Engineer: The target is a cupin from Planctomycetota: MAGVGTKKVFEDDLISVWHMDLEPGEEVGQHTHKRDYVVRIVAGATLEVFGPEGESLGTVDFEAGGAVSFRIDGDQITADRPGYPVVPATHNARNVGTTTFREVLIEFKT

The starting nanobody, numbered sequentially, is: QVQLVESGGGLVQAGGSLRLSCAASGSIADVNFMGWYRQAPGKQRELVAAIYRSDKIAYADSVKGRFTLSRDNAKNTVYLQMNSLKPEDTAVYYCNVSKRRSYWGQGTQVTVSS

This is the structural model for those sequences.
């Protein structure tokens, strides 16, 4: 099972910070979020999200410059912004856009 | 279980044109994504052109103005018209359609000679 990002770049008792880069056509790989997190979108793209059985859950457009907070609620993740779907905590994503996707993900330990 | 069959690839001189077709065994009228990827030897797969559920169409910068993605829902077919082909366009081209599940064709080779 893949991790929540491409590279962990910082960690202390409070948080882990990850970078994730996806080129057009690349996939993160199926992974599970176990902790609440915040994502800062550095470079936007359109991502297709897949559930744990490979089912397509649709696409989400991400714009550069925004930040989104995500809460783990049982087996699901909810975002603090309208327009973001509720998805399984275990999922995969593919860059189905034409630009590189880049994000900084901050995972909270408490 | 949707099957996708690509056709229309081949060998063509630089500056020429090809039309790729992707025939689906089921309806393409209600999909999350459909489009074309390509993969050249030793390179990662890249998106070439996409139609999203919103009917928005996107193209890779390297093909904008030269390639046109279209569909015919009555024939359950997605098309990629490729004009002004360059040697850099040489790759295996794959059709991808996502409904409940994501389906891929087996690919069609496009070779552009200089």
């Amino acid at each position: 099972m893949a991790g929540v990002g491409t590279k962990k770049v910082f960690e202390d008792d409070l948080i882990s910070v990850w970078h994730m880069d996806l080129e057009p056509g690349e996939e993160v790989g199926q992974h599970t979020h176990k902790r609440d997190y915040v994502v800062r979108i550095v470079a936007g793209a359109t991502l297709e999200v897949f559930g744990p059985e490979g089912e397509s859950l649709g696409t989400v457009d991400f714009e550069a410059g925004g930040a989104v907070s995500f809460r783990i609620d049982g087996d699901q993740i909810t975002a603090d912004r309208p327009g973001y779907p509720v998805v399984p905590a275990t999922h995969n994503a593919r860059n189905v856009g034409t630009t590189t996707f880049r994000e900084v993900l901050i995972e909270f330990k408490t | 279980q949707v099957q996708l069959v690509e056709s229309g690839g081949g060998l063509v001189q630089a500056g020429g044109s090809l039309r790729l077709s992707c025939a689906a065994s089921g309806s393409i009228a209600d999909v999350n994504f459909m489009g074309w990827y390509r993969q050249a030897p030793g390179k990662q797969r890249e998106l070439v052109a996409a139609i999203y559920r919103s009917d928005k169409i996107a193209y890779a910068d390297s093909v904008k103005g030269r390639f046109t993605l279209s569909r015919d829902n009555a024939k359950n077919t997605v098309y990629l018209q490729m004009n002004s082909l360059k040697p850099e366009d040489t790759a295996v081209y794959y059709c991808n359609v996502s409904k409940r599940r994501s389906y891929w064709g087996q690919g069609t080779q496009v070779t552009v000679s200089s």

Analyst: Every structure and effect on binding here is a model's prediction, not a measurement.

Engineer: What happens on changing the binder's asparagine 32 to tyrosine?

Analyst: Asn32, in CDR1, hydrogen-bonds to the target's Ser56 and rests against its Gly58. With tyrosine, predicted binding is far weaker. The model cannot place the binder reliably, perhaps because the ring is too bulky for so close an approach.

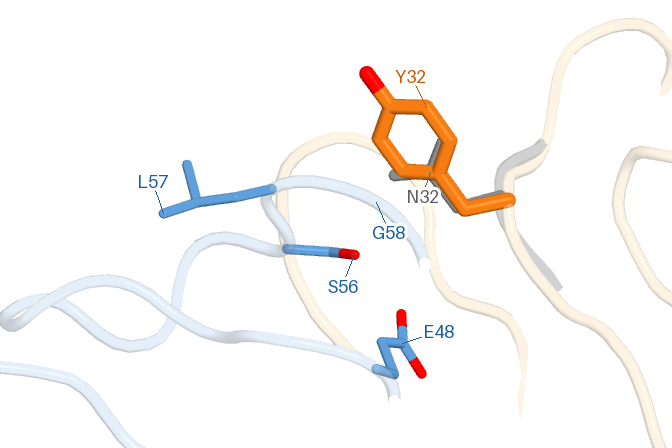
Asparagine 32 to tyrosine near the target's Ser56 and Gly58, with the old side chain gray, the new one orange and target residues blue. These views use one predicted model apiece and draw its polar contacts as dashes; some don't hold up in repeat predictions, and the text doesn't count them.

Engineer: And serine 98 to alanine, in CDR3?

Analyst: Ser98 hydrogen-bonds to the target's Glu48. This candidate ranks far lower, with no dependable binding arrangement. Alanine lacks the hydroxyl, so the carboxylate probably loses a useful partner.

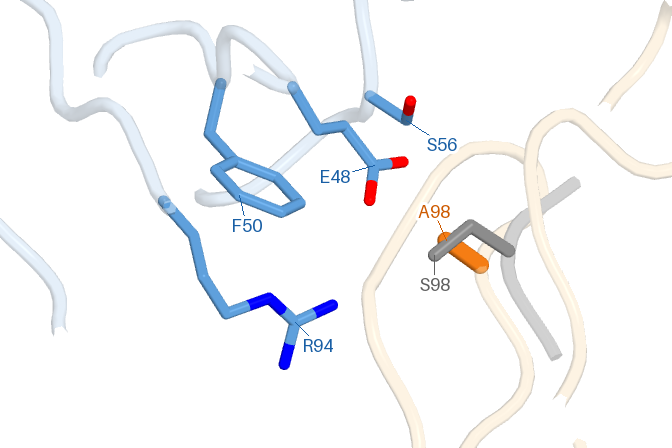
Serine 98 to alanine, with the target's Glu48, Phe50 and Arg94.

Engineer: What about alanine 58 to serine, in CDR2?

Analyst: The binder's Ala58 only grazes the target's Thr98. The change is strongly disfavored by the calculation, and the complex becomes uncertain. Such a faint contact does not explain the drop.

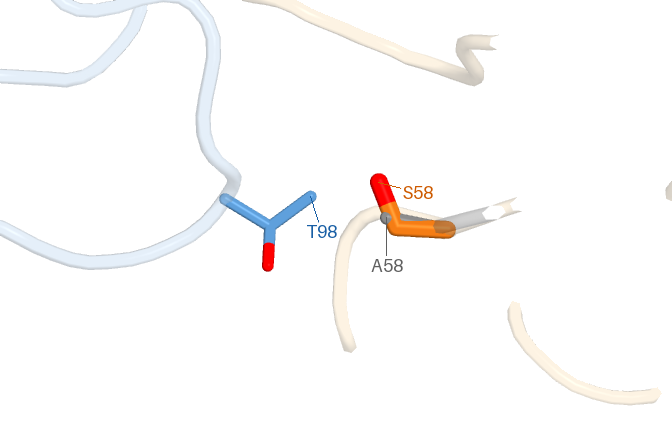
Alanine 58 to serine beside the target's Thr98.

Engineer: How does phenylalanine 33 to histidine fare?

Analyst: Phe33, in CDR1, lies against the target's Val96. By the model, the histidine version is much less likely to bind. No clear placement emerges; a smaller, more polar ring presumably covers valine's nonpolar surface poorly.

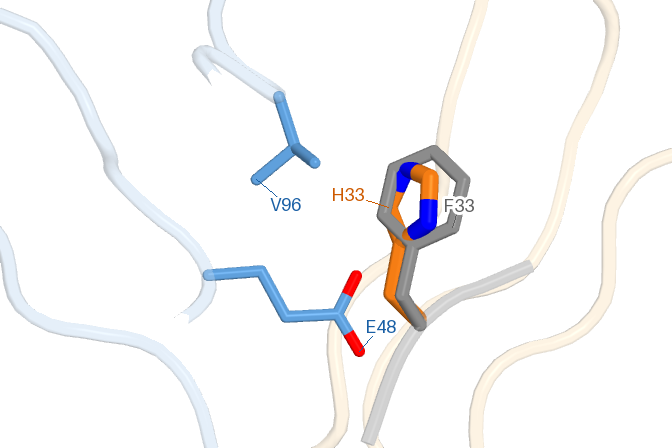
Phenylalanine 33 to histidine, with the target's Glu48 and Val96.

Engineer: Next is tyrosine 52 to glutamate, in CDR2.

Analyst: Tyr52 leans on the target's Val96 and hydrogen-bonds to its backbone. Glutamate is far inferior by the score and leaves the binder's position unresolved. It likely gives up the ring's contact while bringing charge to a nonpolar spot.

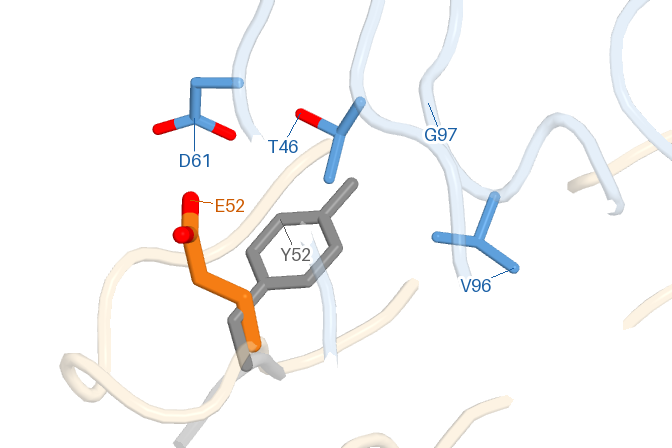
Tyrosine 52 to glutamate among the target's Thr46, Asp61 and Val96.

Engineer: And tyrosine 52 to lysine?

Analyst: This replaces the same ring and hydrogen bond at the target's Val96. It ranks far lower, again without a trustworthy complex. Neither charge substitutes, which suggests that tyrosine's own shape and chemistry matter.

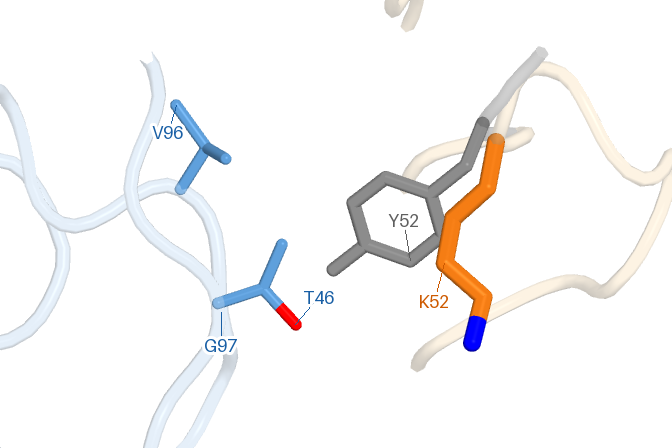
Tyrosine 52 to lysine near the target's Thr46, Val96 and Gly97.

Engineer: What does asparagine 32 to serine do?

Analyst: It shortens the side chain that meets the target's Ser56 and Gly58. Predicted binding is much weaker, and the model settles on no firm arrangement. Serine can hydrogen-bond, but may be too short to keep both contacts.

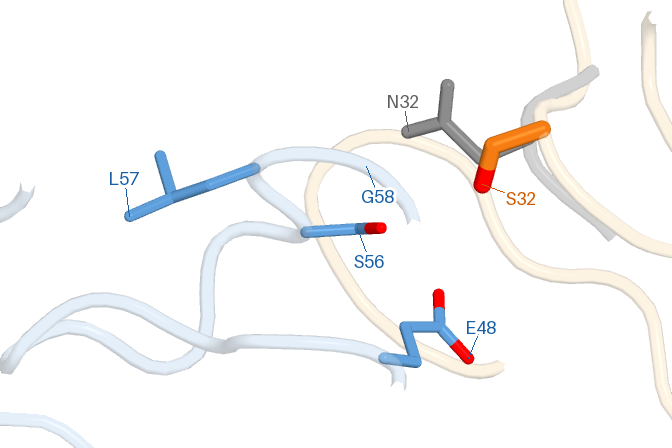
Asparagine 32 to serine, with the target's Glu48, Ser56 and Gly58.

Engineer: What about tyrosine 52 to phenylalanine?

Analyst: That keeps the ring that meets the target's Val96 and removes only the hydroxyl. The calculation strongly disfavors it, and the placement is unreliable. A ring alone seems insufficient, pointing to the hydroxyl as the important partner for the target's backbone.

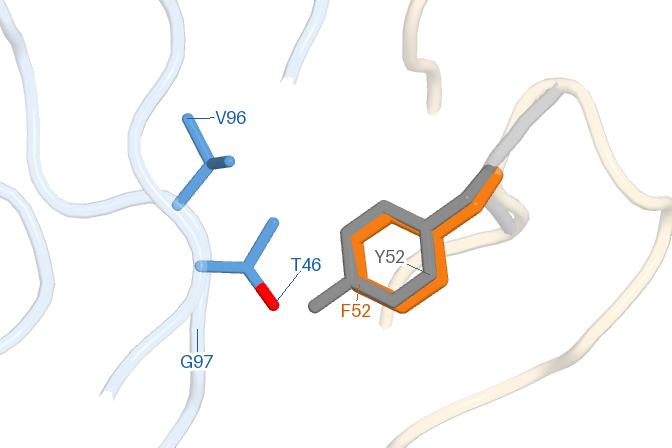
Tyrosine 52 to phenylalanine beside the target's Thr46 and Val96.

Engineer: How about lysine 99 to tyrosine, in CDR3?

Analyst: Lys99 just brushes the target's Ser56. The candidate is far inferior by the score, with no convincing complex. The contacts offer no explanation, though a large ring might disturb the loop.

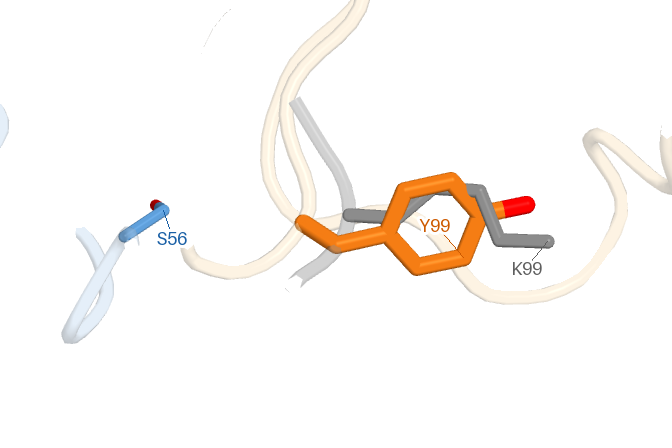
Lysine 99 to tyrosine near the target's Ser56.

Engineer: And lysine 56 to glutamate, in CDR2?

Analyst: The binder's Lys56 makes marginal contact with the target's Asp61. The model finds this candidate much less likely to bind and cannot position it with assurance. Reversing the charge plausibly turns a weak attraction to aspartate into repulsion.

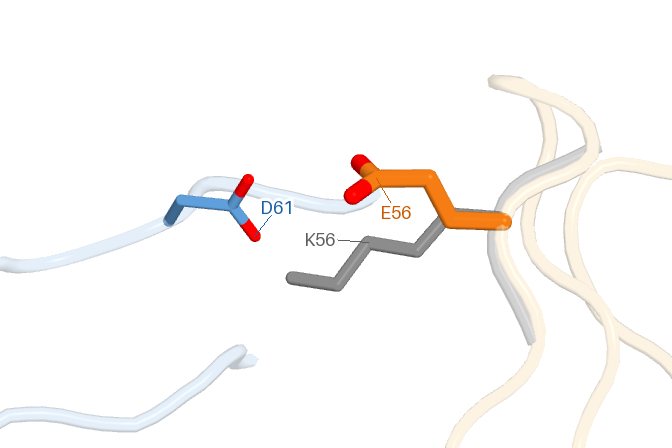
Lysine 56 to glutamate beside the target's Asp61.

Engineer: What comes of lysine 99 to leucine?

Analyst: Lys99, again, has only that light touch on the target's Ser56. This candidate ranks higher and becomes the baseline. Leu99 grazes the same serine, while the binder's Gln44 stops resting against the target's Glu26, so the contacts do not account for the gain. Leucine may suit the loop's shape better than either lysine or tyrosine.

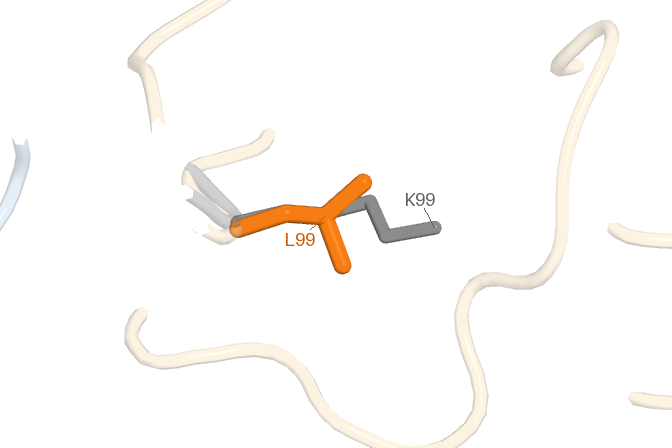
Lysine 99 to leucine, with no target residue close enough to be drawn.

Engineer: With Leu99 in place, what about tyrosine 52 to leucine?

Analyst: Here Tyr52 presses on the target's Thr46 and Val96, keeping its bond to the Val96 backbone. With leucine, predicted binding is far weaker and the geometry is uncertain. Leucine is nonpolar like the ring, but it probably lacks the reach, and its side chain cannot hydrogen-bond.

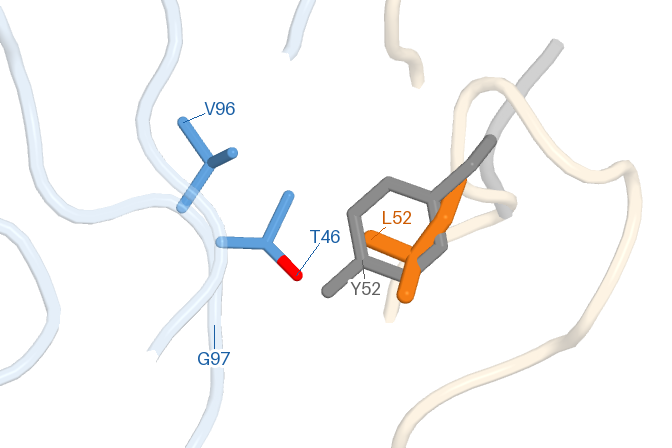
Tyrosine 52 to leucine, with the target's Thr46, Val96 and Gly97.

Engineer: And arginine 101 to tyrosine, in CDR3?

Analyst: Arg101 hydrogen-bonds to the backbone of the target's Glu53. Tyrosine is favored by the calculation and joins Leu99 in the baseline. It trades that bond for contact with the target's Gly54 and Glu55. Glycine leaves the backbone exposed, so a flat ring may fit this loop better than a flexible arginine, despite the acidic surroundings.

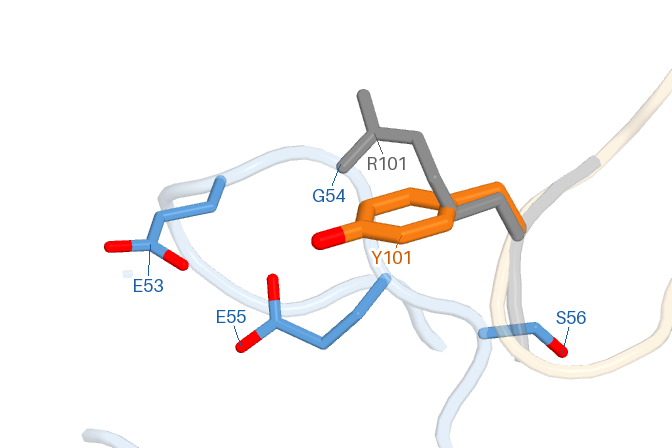
Arginine 101 to tyrosine by the target's Glu53, Gly54 and Glu55.

Engineer: How does tyrosine 52 to leucine fare on this baseline?

Analyst: Tyr52 still covers the target's Thr46 and Val96 and bonds to the latter's backbone. The candidate ranks far lower. This time the contacts can be read: Leu52 scarcely reaches Val96, and the binder's Asn32 loses its contact with the target's Gly58. That suggests tyrosine helps seat CDR1 as well.

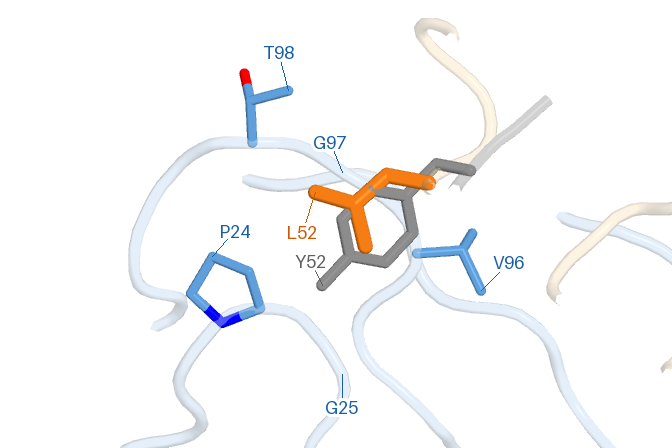
Tyrosine 52 to leucine, with the target's Val96, Gly97 and Thr98.

Engineer: What about serine 98 to arginine?

Analyst: Ser98 supplies the hydrogen bond to the target's Glu48. By the model, the arginine version is far less likely to bind, and no reliable complex appears. Arginine could pair with glutamate in principle, but may be too large here and be repelled by the target's Arg94. Together with alanine, this argues for something both small and polar.

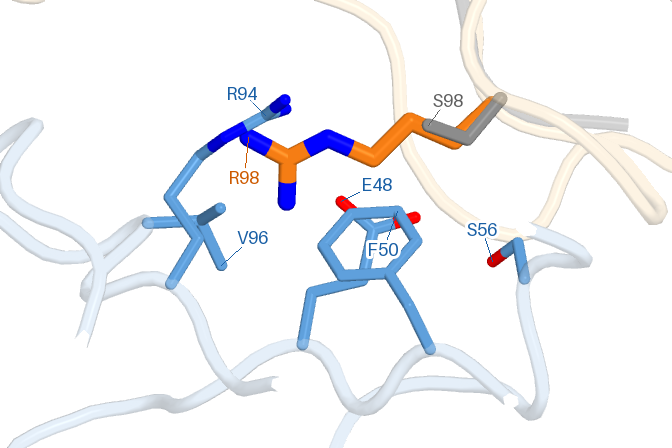
Serine 98 to arginine among the target's Glu48, Phe50 and Arg94.

Engineer: And asparagine 32 to serine, now alongside Leu99 and Tyr101?

Analyst: Asn32 still bonds to the target's Ser56 and sits against Gly58. Serine is inferior by the score, though less severely than before. It hydrogen-bonds to the target's Glu48 and Ser56 but no longer rests on Gly58. The added bond apparently does not repay the lost close fit.

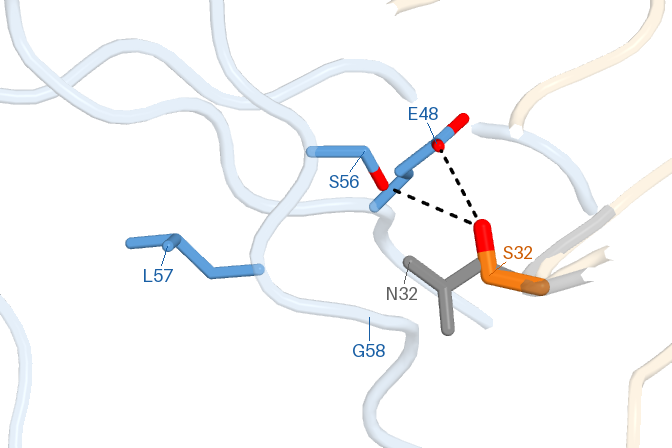
Asparagine 32 to serine near the target's Glu48, Ser56 and Gly58.

Engineer: What does asparagine 32 to glycine do?

Analyst: It removes the side chain at the target's Ser56 and Gly58 altogether. Predicted binding is much weaker, with the binder's placement in doubt. Glycine may also loosen CDR1. Larger and smaller replacements all fall short, so asparagine's size and polarity seem well matched.

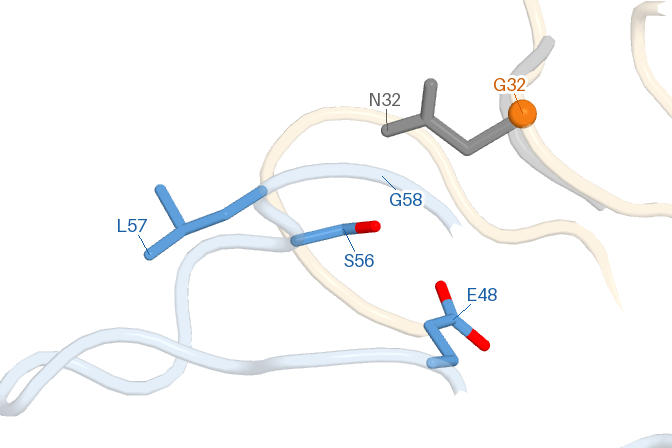
Asparagine 32 to glycine, with the target's Ser56, Leu57 and Gly58.

Engineer: How about asparagine 96 to phenylalanine, in CDR3?

Analyst: The binder's Asn96 hydrogen-bonds to the target's Arg94. The change is heavily disfavored by the calculation and yields no credible arrangement. Phenylalanine cannot replace that bond, and its bulk may crowd the arginine.

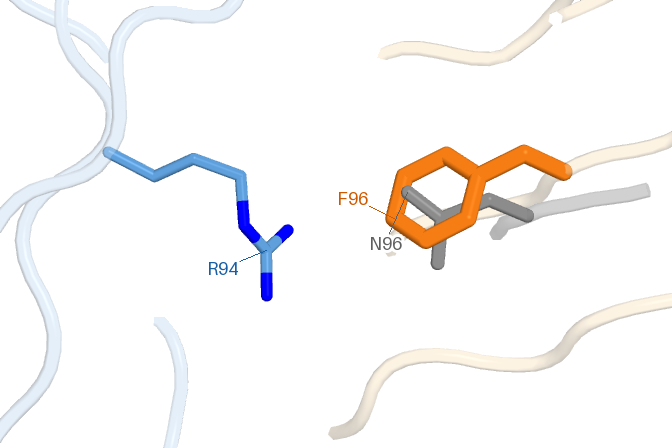
Asparagine 96 to phenylalanine beside the target's Arg94.

Engineer: And methionine 34 to alanine, in CDR1?

Analyst: Met34 has no lasting contact with the target. The candidate is superior by the score and becomes the baseline. Ala34 makes no steady contact either, but the binder's Leu47 now rests on the target's Thr98. Position 34 usually points into a nanobody's core, so any benefit is probably indirect, perhaps a small shift in how the binder sits.

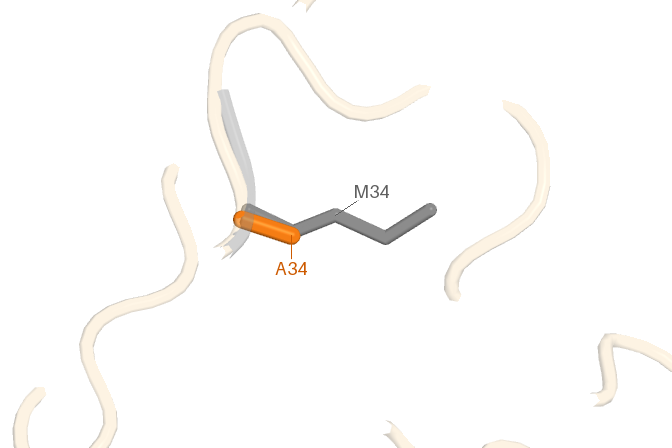
Methionine 34 to alanine, with no target residue near enough to be drawn.

Engineer: Which design is best overall?

Analyst: The one combining lysine 99 to leucine, arginine 101 to tyrosine and methionine 34 to alanine. It ranks far higher than the start, although the model is only moderately sure of its interface.

Its sequence is: QVQLVESGGGLVQAGGSLRLSCAASGSIADVNFAGWYRQAPGKQRELVAAIYRSDKIAYADSVKGRFTLSRDNAKNTVYLQMNSLKPEDTAVYYCNVSLRYSYWGQGTQVTVSS

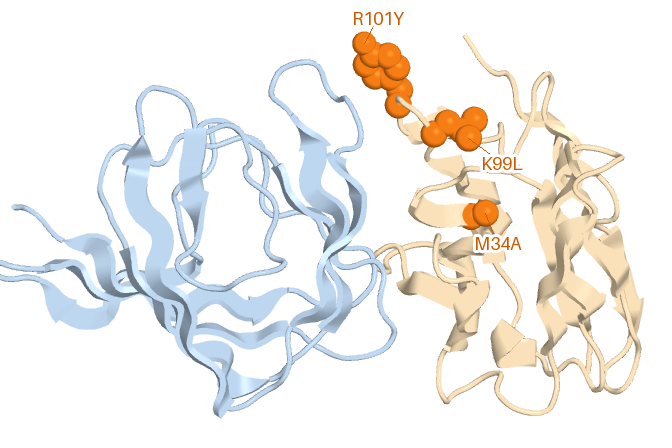
The whole final complex, with the target pale blue, the binder pale orange and the side chains that differ from the start as orange spheres.

Engineer: So what does this target want from a binder?

Analyst: The predictions favor well-fitted polar side chains at three binder positions: Asn32 for the target's Ser56 and Gly58, Ser98 for its Glu48, and Asn96 for its Arg94. Around the target's Val96, they favor the nonpolar ring of Phe33 and both the ring and hydroxyl of Tyr52. They also prefer the binder's Tyr101 against the target's Gly54 and Glu55, with leucine at binder position 99 and alanine at 34, probably for indirect reasons.

Other modelled contacts go untested by any change. In the framework, Tyr37 meets the target's Gly25, Gln44 bonds to its Glu26, Arg45 forms a salt bridge with its Glu27, Leu47 lies on its Gly97 and Thr98, and Trp104 rests on its Arg94. In CDR3, Arg100 pairs backbone to backbone with the target's Ser56, and Ser102 contacts its Phe50 and Arg94.

On the binder, the predictions argue against bulky replacements at 32, 96 and 98, shrinking Asn32, or removing the hydroxyl of Ser98. They likewise disfavor histidine at 33 and every replacement tried for Tyr52. Even at the interface's edges, they advise avoiding glutamate at 56, serine at 58 and tyrosine at 99.